Q: The target is a DUF3194 domain-containing protein from a Candidatus Bathyarchaeota archaeon.

Target (residues unprefixed): MTERRTSLSALTYEELERICDIAEEAARKYIVSKVPKEGISDLTISVSLESSESLNINVDVEVRLSPIYGNVNVKELVRGSVKAAFKAVEKHLSSIRRMSHEQCGVHTKN

Starting antibody Fv (chains H: and L:, each numbered sequentially): VH: EVQLVESGGGLVQPGGSLRLSCAASGYTLRNYPIHWVRQAPGKGLEWIGGIGTYFPIKIFSPKFKGRFTISADTSKNTAYLQMNSLRAEDTAVYYCARLEKGIGFDYWGQGTLVTVSS VL: DIQMTQSPSSLSASVGDRVTITCRASSSVDGLKVHWYQQKPGKAPKLLIYSASTLQSGVPSRFSGSRSGTDFTLTISSLQPEDFATYYCQQLYTGATFGQGTKVEIK

Predicted starting complex, target first:
Amino acid sequence: MTERRTSLSALTYEELERICDIAEEAARKYIVSKVPKEGISDLTISVSLESSESLNINVDVEVRLSPIYGNVNVKELVRGSVKAAFKAVEKHLSSIRRMSHEQCGVHTKN
Amino acid sequence: EVQLVESGGGLVQPGGSLRLSCAASGYTLRNYPIHWVRQAPGKGLEWIGGIGTYFPIKIFSPKFKGRFTISADTSKNTAYLQMNSLRAEDTAVYYCARLEKGIGFDYWGQGTLVTVSS
Amino acid sequence: DIQMTQSPSSLSASVGDRVTITCRASSSVDGLKVHWYQQKPGKAPKLLIYSASTLQSGVPSRFSGSRSGTDFTLTISSLQPEDFATYYCQQLYTGATFGQGTKVEIK
């Protein structure tokens, strides 16, 4: 279970859900890029988010592989998937900041 | 048929703790955020925070972060408000309300009274 | 968060009067969604109007809502005895913030 904190302007509920979707999809995509779907016995990706004065994102990944993939390092697989999730979220948050700056620039003289 | 029922209110001393429950029926809690709103006697509505749907997304009014926490148990179709370090000014009726996105708080519970007094 | 300043804090009117209640948002945001609630004594609030101007199901057509910039208005075109209540606006763009409330008394 890994937690990251970022300071951002308040986001809409829809944007918070989008962030969670992005994290989950990136984690899943990473795992299936390393192990075929047939080799995954169970995969649970839990994303949670707390928003107040700051944004706190928690990504927890649990994976069980079929015995045929017993030599795969599950801890490294999970760590990589969590890193991929946070990387995708950070990229998206940077995109939101650029969009917000463009909207502020439209409201103010550029 | 949609119903929200708060419970767990009562008398508590300053510095104490109390956990409120919001039992939902007629729909699946996981599909709609639940928010907590309180109203001190003779006062207006004050938003505390909410907990999201498919993803556990918690949003808090800055005023309540740290003393109050919100959780949900989807297997029991129930949301919770944990209140710690209670003070006299926390005396209020506590409501839970369902958020329908794009519409607002479309269903409310009846409220449960919390009295913080020595 | 966006603050909602509601006015007046109370008013008295006669049956049949047109009543207007105003909320002002602290920020001008295009996606700002403002909702209106009615609360009668001893009862939970009840949603009247969502997204500034759309009536919730079962709400009489004498209620209407509008937006002009950061100003949001609830109007009751012909006040009825059952409209005695306190009215609240609420923003749901970021978090949730209520106005202070307007108590409507019928003479």
């Amino acid at each position: 279970m890994t937690e990251r904190r970022t300071s951002l302007s308040a986001l809409t509920y829809e944007e918070l859900e989008r962030i969670c979707d992005i994290a989950e999809e990136a984690a899943r995509k990473y795992i299936v890029s390393k192990v075929p779907k047939e080799g995954i016995s169970d995969l649970t990706i839990s994303v949670s988010l707390e928003s107040s004065e700051s944004l706190n994102i928690n990504v927890d990944v649990e994976v069980r592989l079929s015995p045929i993939y017993g030599n795969v390092n599950v801890k490294e697989l999970v760590r990589g998937s969590v890193k991929a999730a946070f990387k995708a979220v950070e990229k998206h948050l940077s995109s939101i900041r650029r969009m917000s700056h463009e909207q502020c620039g439209v409201h103010t003289k550029n | 048929e949609v119903q929200l029922v708060e419970s767990g209110g009562g008398l508590v001393q300053p510095g104490g703790s109390l956990r409120l429950s919001c039992a939902a029926s007629g729909y699946t809690l996981r599909n709609y955020p639940i928010h907590w709103v309180r109203q001190a006697p003779g006062k207006g509505l004050e938003w505390i925070g909410g907990i999201g749907t498919y993803f556990p997304i918690k949003i808090f009014s800055p005023k309540f972060k740290g003393r109050f926490t919100i959780s949900a148990d989807t297997s029991k179709n129930t949301a919770y408000l944990q209140m710690n370090s209670l003070r006299a000014e926390d005396t209020a009726v506590y409501y839970c309300a369902r958020l329908e996105k794009g519409i607002g708080f479309d269903y409310w519970g009846q409220g449960t009274l919390v009295t913080v007094s020595s | 968060d966006i603050q909602m300043t509601q006015s007046p804090s109370s008013l008295s009117a006669s049956v049949g009067d047109r009543v207007t209640i105003t909320c002002r948002a602290s920020s001008s945001v295009d996606g700002l969604k403002v909702h209106w609630y009615q609360q009668k004594p001893g009862k939970a609030p009840k949603l009247l109007i969502y997204s500034a101007s759309t009536l919730q199901s079962g709400v009489p057509s004498r209620f209407s809502g509008s937006r002009s910039g950061t100003d949001f208005t609830l109007t009751i075109s012909s006040l009825q005895p059952e409209d005695f209540a306190t009215y609240y606006c609420q923003q749901l763009y970021t978090g949730a913030t209520f106005g202070q409330g307007t108590k409507v008394e019928i003479k």

A: All structures and binding outcomes here are computed predictions, not assay measurements.

Q: H:Pro33 rests against target Tyr13. Does H:Pro33Gly improve binding?

A: No; predicted binding is about the same, so the starting design stays. Glycine loses the Tyr13 contact, which apparently contributes little.

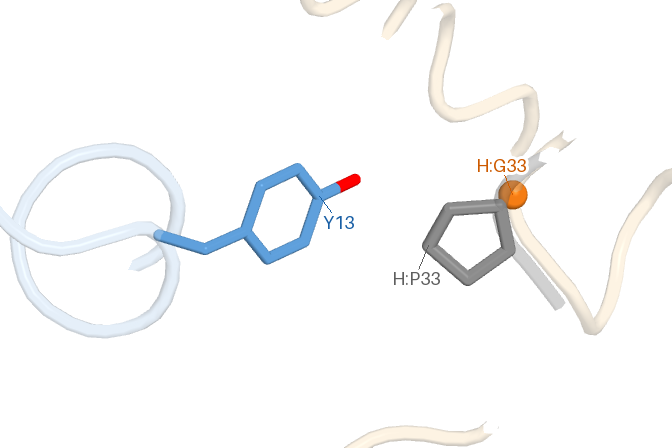
H:Pro33Gly beside Tyr13, with the old side chain gray, the new one orange and target residues blue. Here and below, any dashes link polar atoms that lie close in one sampled model; the description keeps to bonds found in a majority of the models.

Q: H:Pro56 touches Ser48 and forms a backbone hydrogen bond with Leu49. Does H:Pro56Ile weaken the interaction?

A: No, the predicted interaction tightens, making this the current lead. Both contacts persist, while a few shift elsewhere. Isoleucine may suit pairing with the target's strand better than proline does.

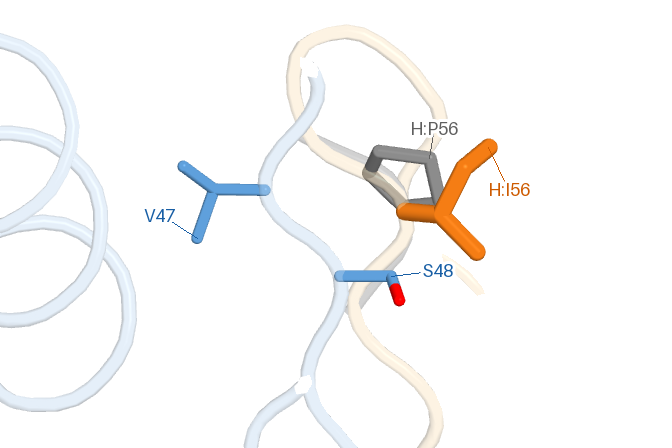
H:Pro56Ile beside Val47 and Ser48.

Q: H:Gly52 grazes Tyr13, and H:Ile59 sits against Tyr13 and Leu16. Do H:Gly52Tyr and H:Ile59Leu make the binder less effective?

A: Yes, less effective, as modelled. H:Tyr52 contacts Tyr13 and hydrogen-bonds to Glu17, while H:Leu59 keeps both partners. Crowding around Tyr13 is possible, but neither substitution can be singled out.

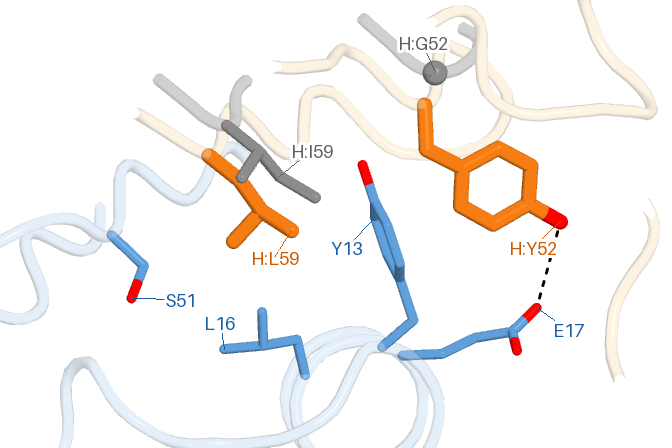
H:Gly52Tyr and H:Ile59Leu near Tyr13, Leu16 and Glu17.

Q: Rate H:Ile56Asn, H:Lys58Tyr and H:Ile59His together. The first two positions line the strand from Ser48 to Ser51; the third touches Tyr13 and Leu16.

A: Most likely harmful to predicted binding. The backbone pairing survives, but H:His59 trades Tyr13 for Ser51. Replacing two isoleucines with polar residues may cost hydrophobic packing, though the three effects cannot be separated.

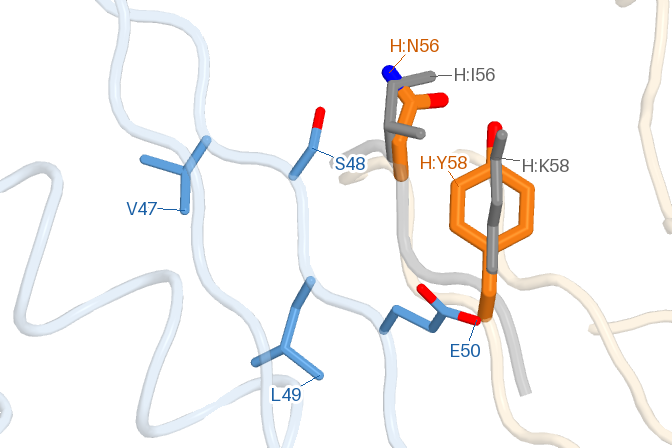
H:Ile56Asn and H:Lys58Tyr along Ser48, Leu49 and Glu50.

Q: H:Lys101 touches Tyr13 and forms a salt bridge with Glu17. Is H:Lys101Tyr an improvement?

A: No, a predicted regression. Tyrosine keeps the Tyr13 contact and hydrogen-bonds to Glu17, and other heavy-chain residues gain contacts with Tyr13. These apparently cannot replace a positive charge facing the acidic helix.

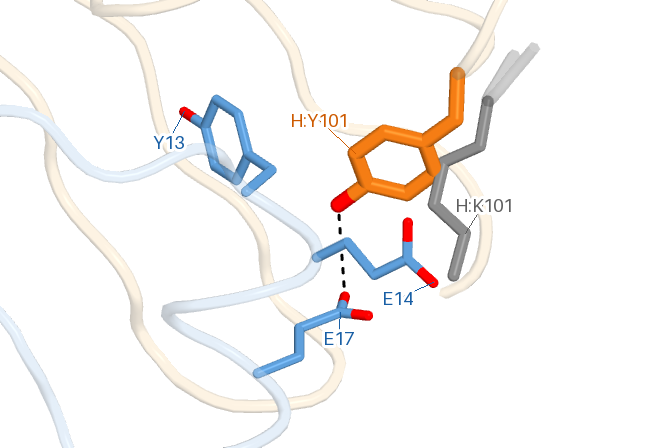
H:Lys101Tyr near Tyr13, Glu14 and Glu17.

Q: H:Ile57 nestles among Tyr13, Leu16, Glu17, Cys20 and Leu49, while L:Tyr93 touches Thr12. Do H:Ile57Val and L:Tyr93Arg weaken the interaction?

A: Yes, the modelled interaction weakens. L:Arg93 keeps Thr12 and adds a hydrogen bond to Ala10's backbone and a salt bridge with Glu15, but H:Val57 loses Glu17 and Cys20. An underfilled pocket may outweigh those gains, although valine's effect is not isolated.

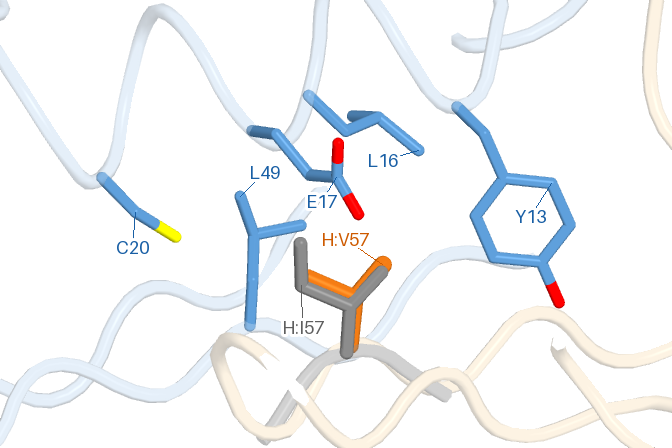
H:Ile57Val among Tyr13, Leu16, Glu17, Cys20 and Leu49.

Q: H:Phe55 lies against Cys20 and Asp21, L:Thr94 meets Ala10 and Leu11, and L:Ala96 has no stable contact. Do H:Phe55Tyr, L:Thr94Leu and L:Ala96Ser leave the binder less effective?

A: No; it is predicted to be about equally effective, and the current lead stands. H:Tyr55 adds Val47 and a hydrogen bond to Asp21, while neither light-chain position holds the target. Gains and losses may cancel.

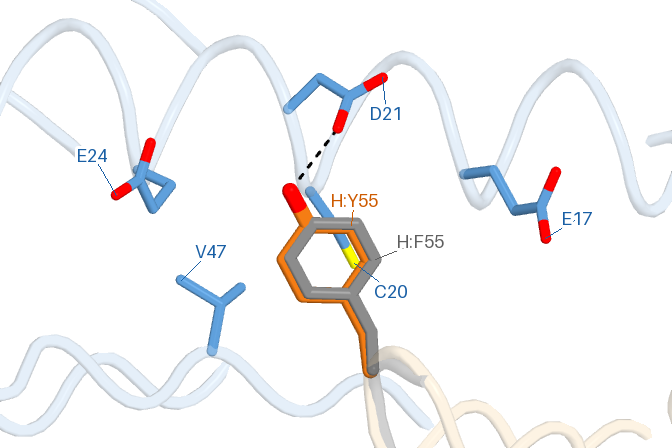
H:Phe55Tyr near Cys20, Asp21 and Val47.

Q: How would you rate H:Phe55Ser, which removes the ring lying against Cys20 and Asp21?

A: Most likely harmful, by the prediction. Serine retains only Cys20, suggesting that this surface needs a larger side chain to cover it.

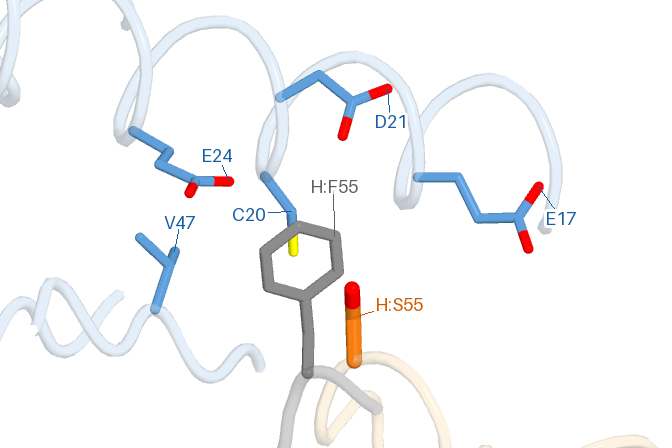
H:Phe55Ser near Cys20, Asp21 and Val47.

Q: Do H:Glu100Lys, L:Leu92Met and L:Thr94Phe improve binding? Of the old residues, only L:Thr94 has steady partners, Ala10 and Leu11.

A: No; computed binding is neither better nor worse, so none is kept. L:Phe94 reaches Ser9, Ala10, Ser51 and Ser52, the other two stay unengaged, and H:Lys65 gains a salt bridge with Glu50. The contacts do not explain why nothing improves.

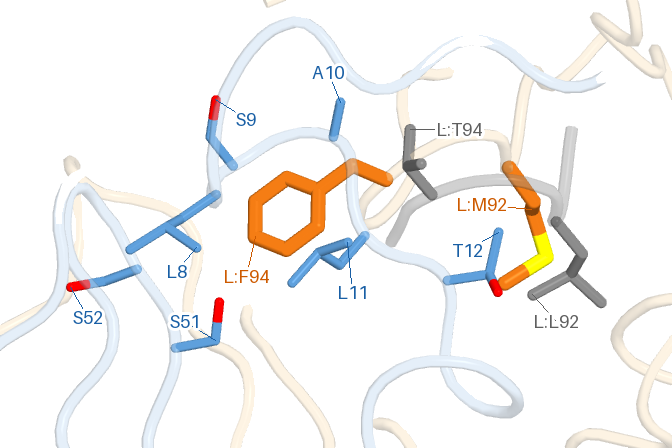
L:Thr94Phe and L:Leu92Met with Ser9, Ala10, Ser51 and Ser52.

Q: Does H:Ile59Tyr, at the contact with Tyr13 and Leu16, weaken the interaction?

A: Yes, the predicted interaction is far weaker. Tyrosine loses Leu16 and only brushes Tyr13 and Ser51, while H:Pro62 loses Glu53. The ring is probably too bulky to sit where isoleucine does.

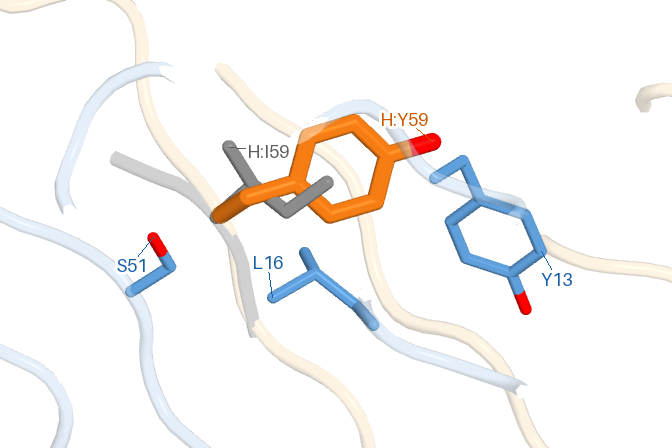
H:Ile59Tyr beside Tyr13, Leu16 and Ser51.

Q: H:Ile57 fits between Leu49 and the helix carrying Tyr13, Leu16, Glu17 and Cys20. Does H:Ile57Phe render the binder less effective?

A: Yes, far less effective in the prediction. No reliable bound arrangement emerges, so the new contacts are unknown. The pocket plausibly cannot accommodate a rigid ring.

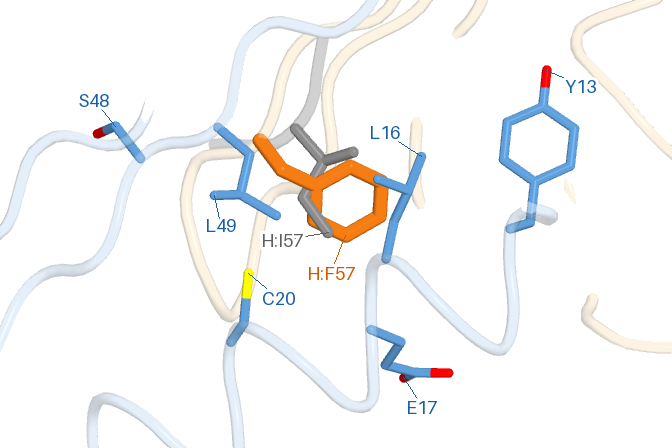
H:Ile57Phe with Tyr13, Leu16, Cys20 and Leu49.

Q: Rate H:Phe55Tyr with L:Thr94Gly. The phenylalanine touches Cys20 and Asp21, and the threonine Ala10 and Leu11.

A: Most likely beneficial to predicted binding, and this becomes the current lead. H:Tyr55 again adds Val47 and the Asp21 hydrogen bond. L:Gly94 bonds backbone to backbone with Leu11, and H:Gly102's backbone bonds to Glu14. The same tyrosine appears in an earlier neutral variant, so its companions seem to matter; glycine may let the light-chain loop settle closer.

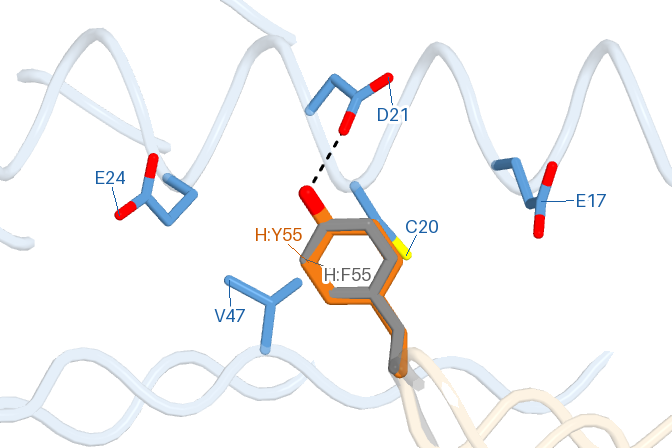
H:Phe55Tyr beside Cys20, Asp21 and Val47.

Q: L:Tyr93 now leans on Ala10 and Thr12. Does L:Tyr93Gln represent an improvement?

A: No; expected binding is about level, so tyrosine stays. Glutamine touches Ala10 and forms backbone hydrogen bonds with Leu11 and Thr12, perhaps offsetting the lost ring.

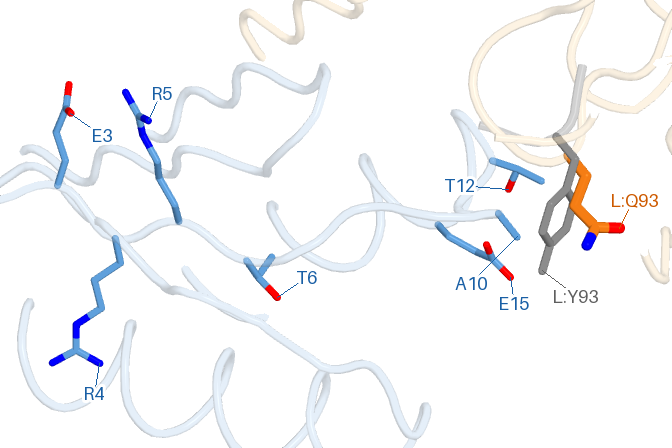
L:Tyr93Gln near Ala10, Thr12 and Glu15.

Q: Does pairing L:Asp30Ser with L:Tyr93Gln weaken the interaction? The aspartate has no lasting contact; the tyrosine meets Ala10 and Thr12.

A: No, the modelled interaction is essentially unaffected, and neither is kept. L:Ser30 stays unengaged, while L:Gln93 forms a backbone bond with Thr12. Neither original side chain appears essential.

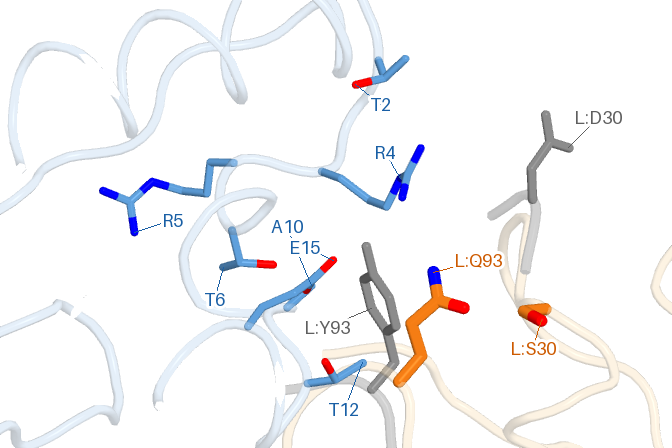
L:Asp30Ser and L:Tyr93Gln with Ala10, Thr12 and Glu15.

Q: Do H:Tyr54Arg, L:Gly31Asn and L:Tyr93Gln make the binder less effective? Of these positions, only L:Tyr93 consistently touches the target, at Ala10 and Thr12.

A: No, it is predicted to be more effective, and all three join the current lead. H:Arg54 forms salt bridges with Glu17 and Asp21, L:Asn31 has no stable partner, and L:Gln93 only skims the target. Charge pairing with the acidic helix is a plausible reason, but no variant isolates the arginine.

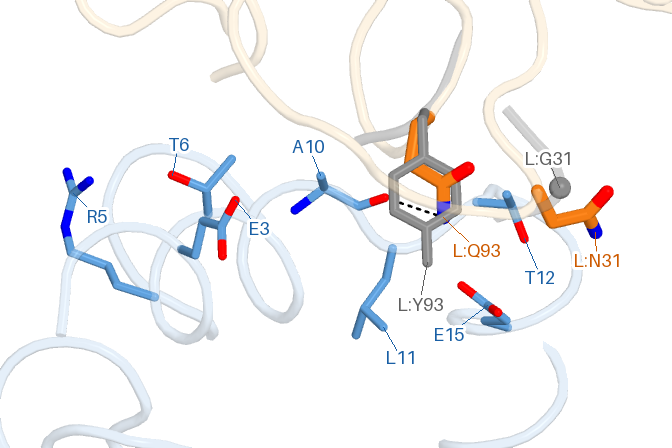
L:Tyr93Gln and L:Gly31Asn with Ala10, Leu11, Thr12 and Glu15.

Q: Which design is best overall?

A: That last variant, which has a confidently modelled interface and is predicted to bind far better than the start. It carries H:Tyr54Arg, H:Phe55Tyr, H:Pro56Ile, L:Gly31Asn, L:Tyr93Gln and L:Thr94Gly.

Final sequence: VH: EVQLVESGGGLVQPGGSLRLSCAASGYTLRNYPIHWVRQAPGKGLEWIGGIGTRYIIKIFSPKFKGRFTISADTSKNTAYLQMNSLRAEDTAVYYCARLEKGIGFDYWGQGTLVTVSS VL: DIQMTQSPSSLSASVGDRVTITCRASSSVDNLKVHWYQQKPGKAPKLLIYSASTLQSGVPSRFSGSRSGTDFTLTISSLQPEDFATYYCQQLQGGATFGQGTKVEIK

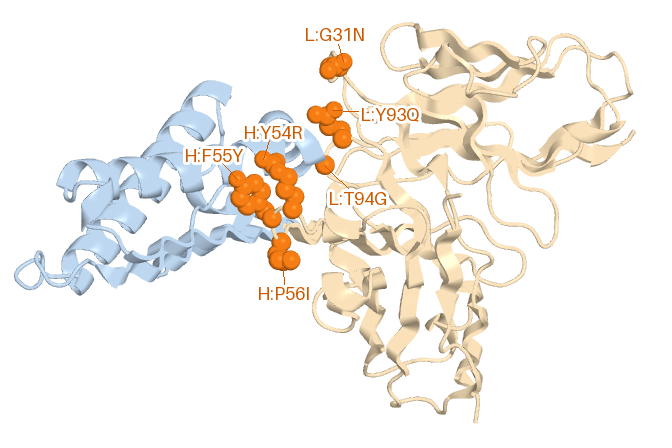
The final complex, with the target pale blue, the binder pale orange and side chains that differ from the start as orange spheres.

Q: What does this target want from a binder?

A: The predictions favor a second heavy-chain loop that extends the target's sheet, with the backbones of H:Ile56, H:Lys58 and neighboring H:Phe60 bonding to Leu49 and Ser51. Isoleucine beats proline at H:56 and is the preferred hydrophobic fit at H:57 and H:59, around Leu16.

Along the acidic helix, they favor positive charge: H:Lys101 facing Glu17, and probably H:Arg54 bridging Glu17 and Asp21. H:55 does best with an aromatic ring over Cys20 and Asp21. The light chain looks more tolerant, with glycine at L:94 favored alongside H:Tyr55.

They argue most strongly against aromatic bulk at H:57 or H:59, and also against shrinking H:55 to serine or losing the charge at H:101. Extra contacts alone do not ensure better predicted binding.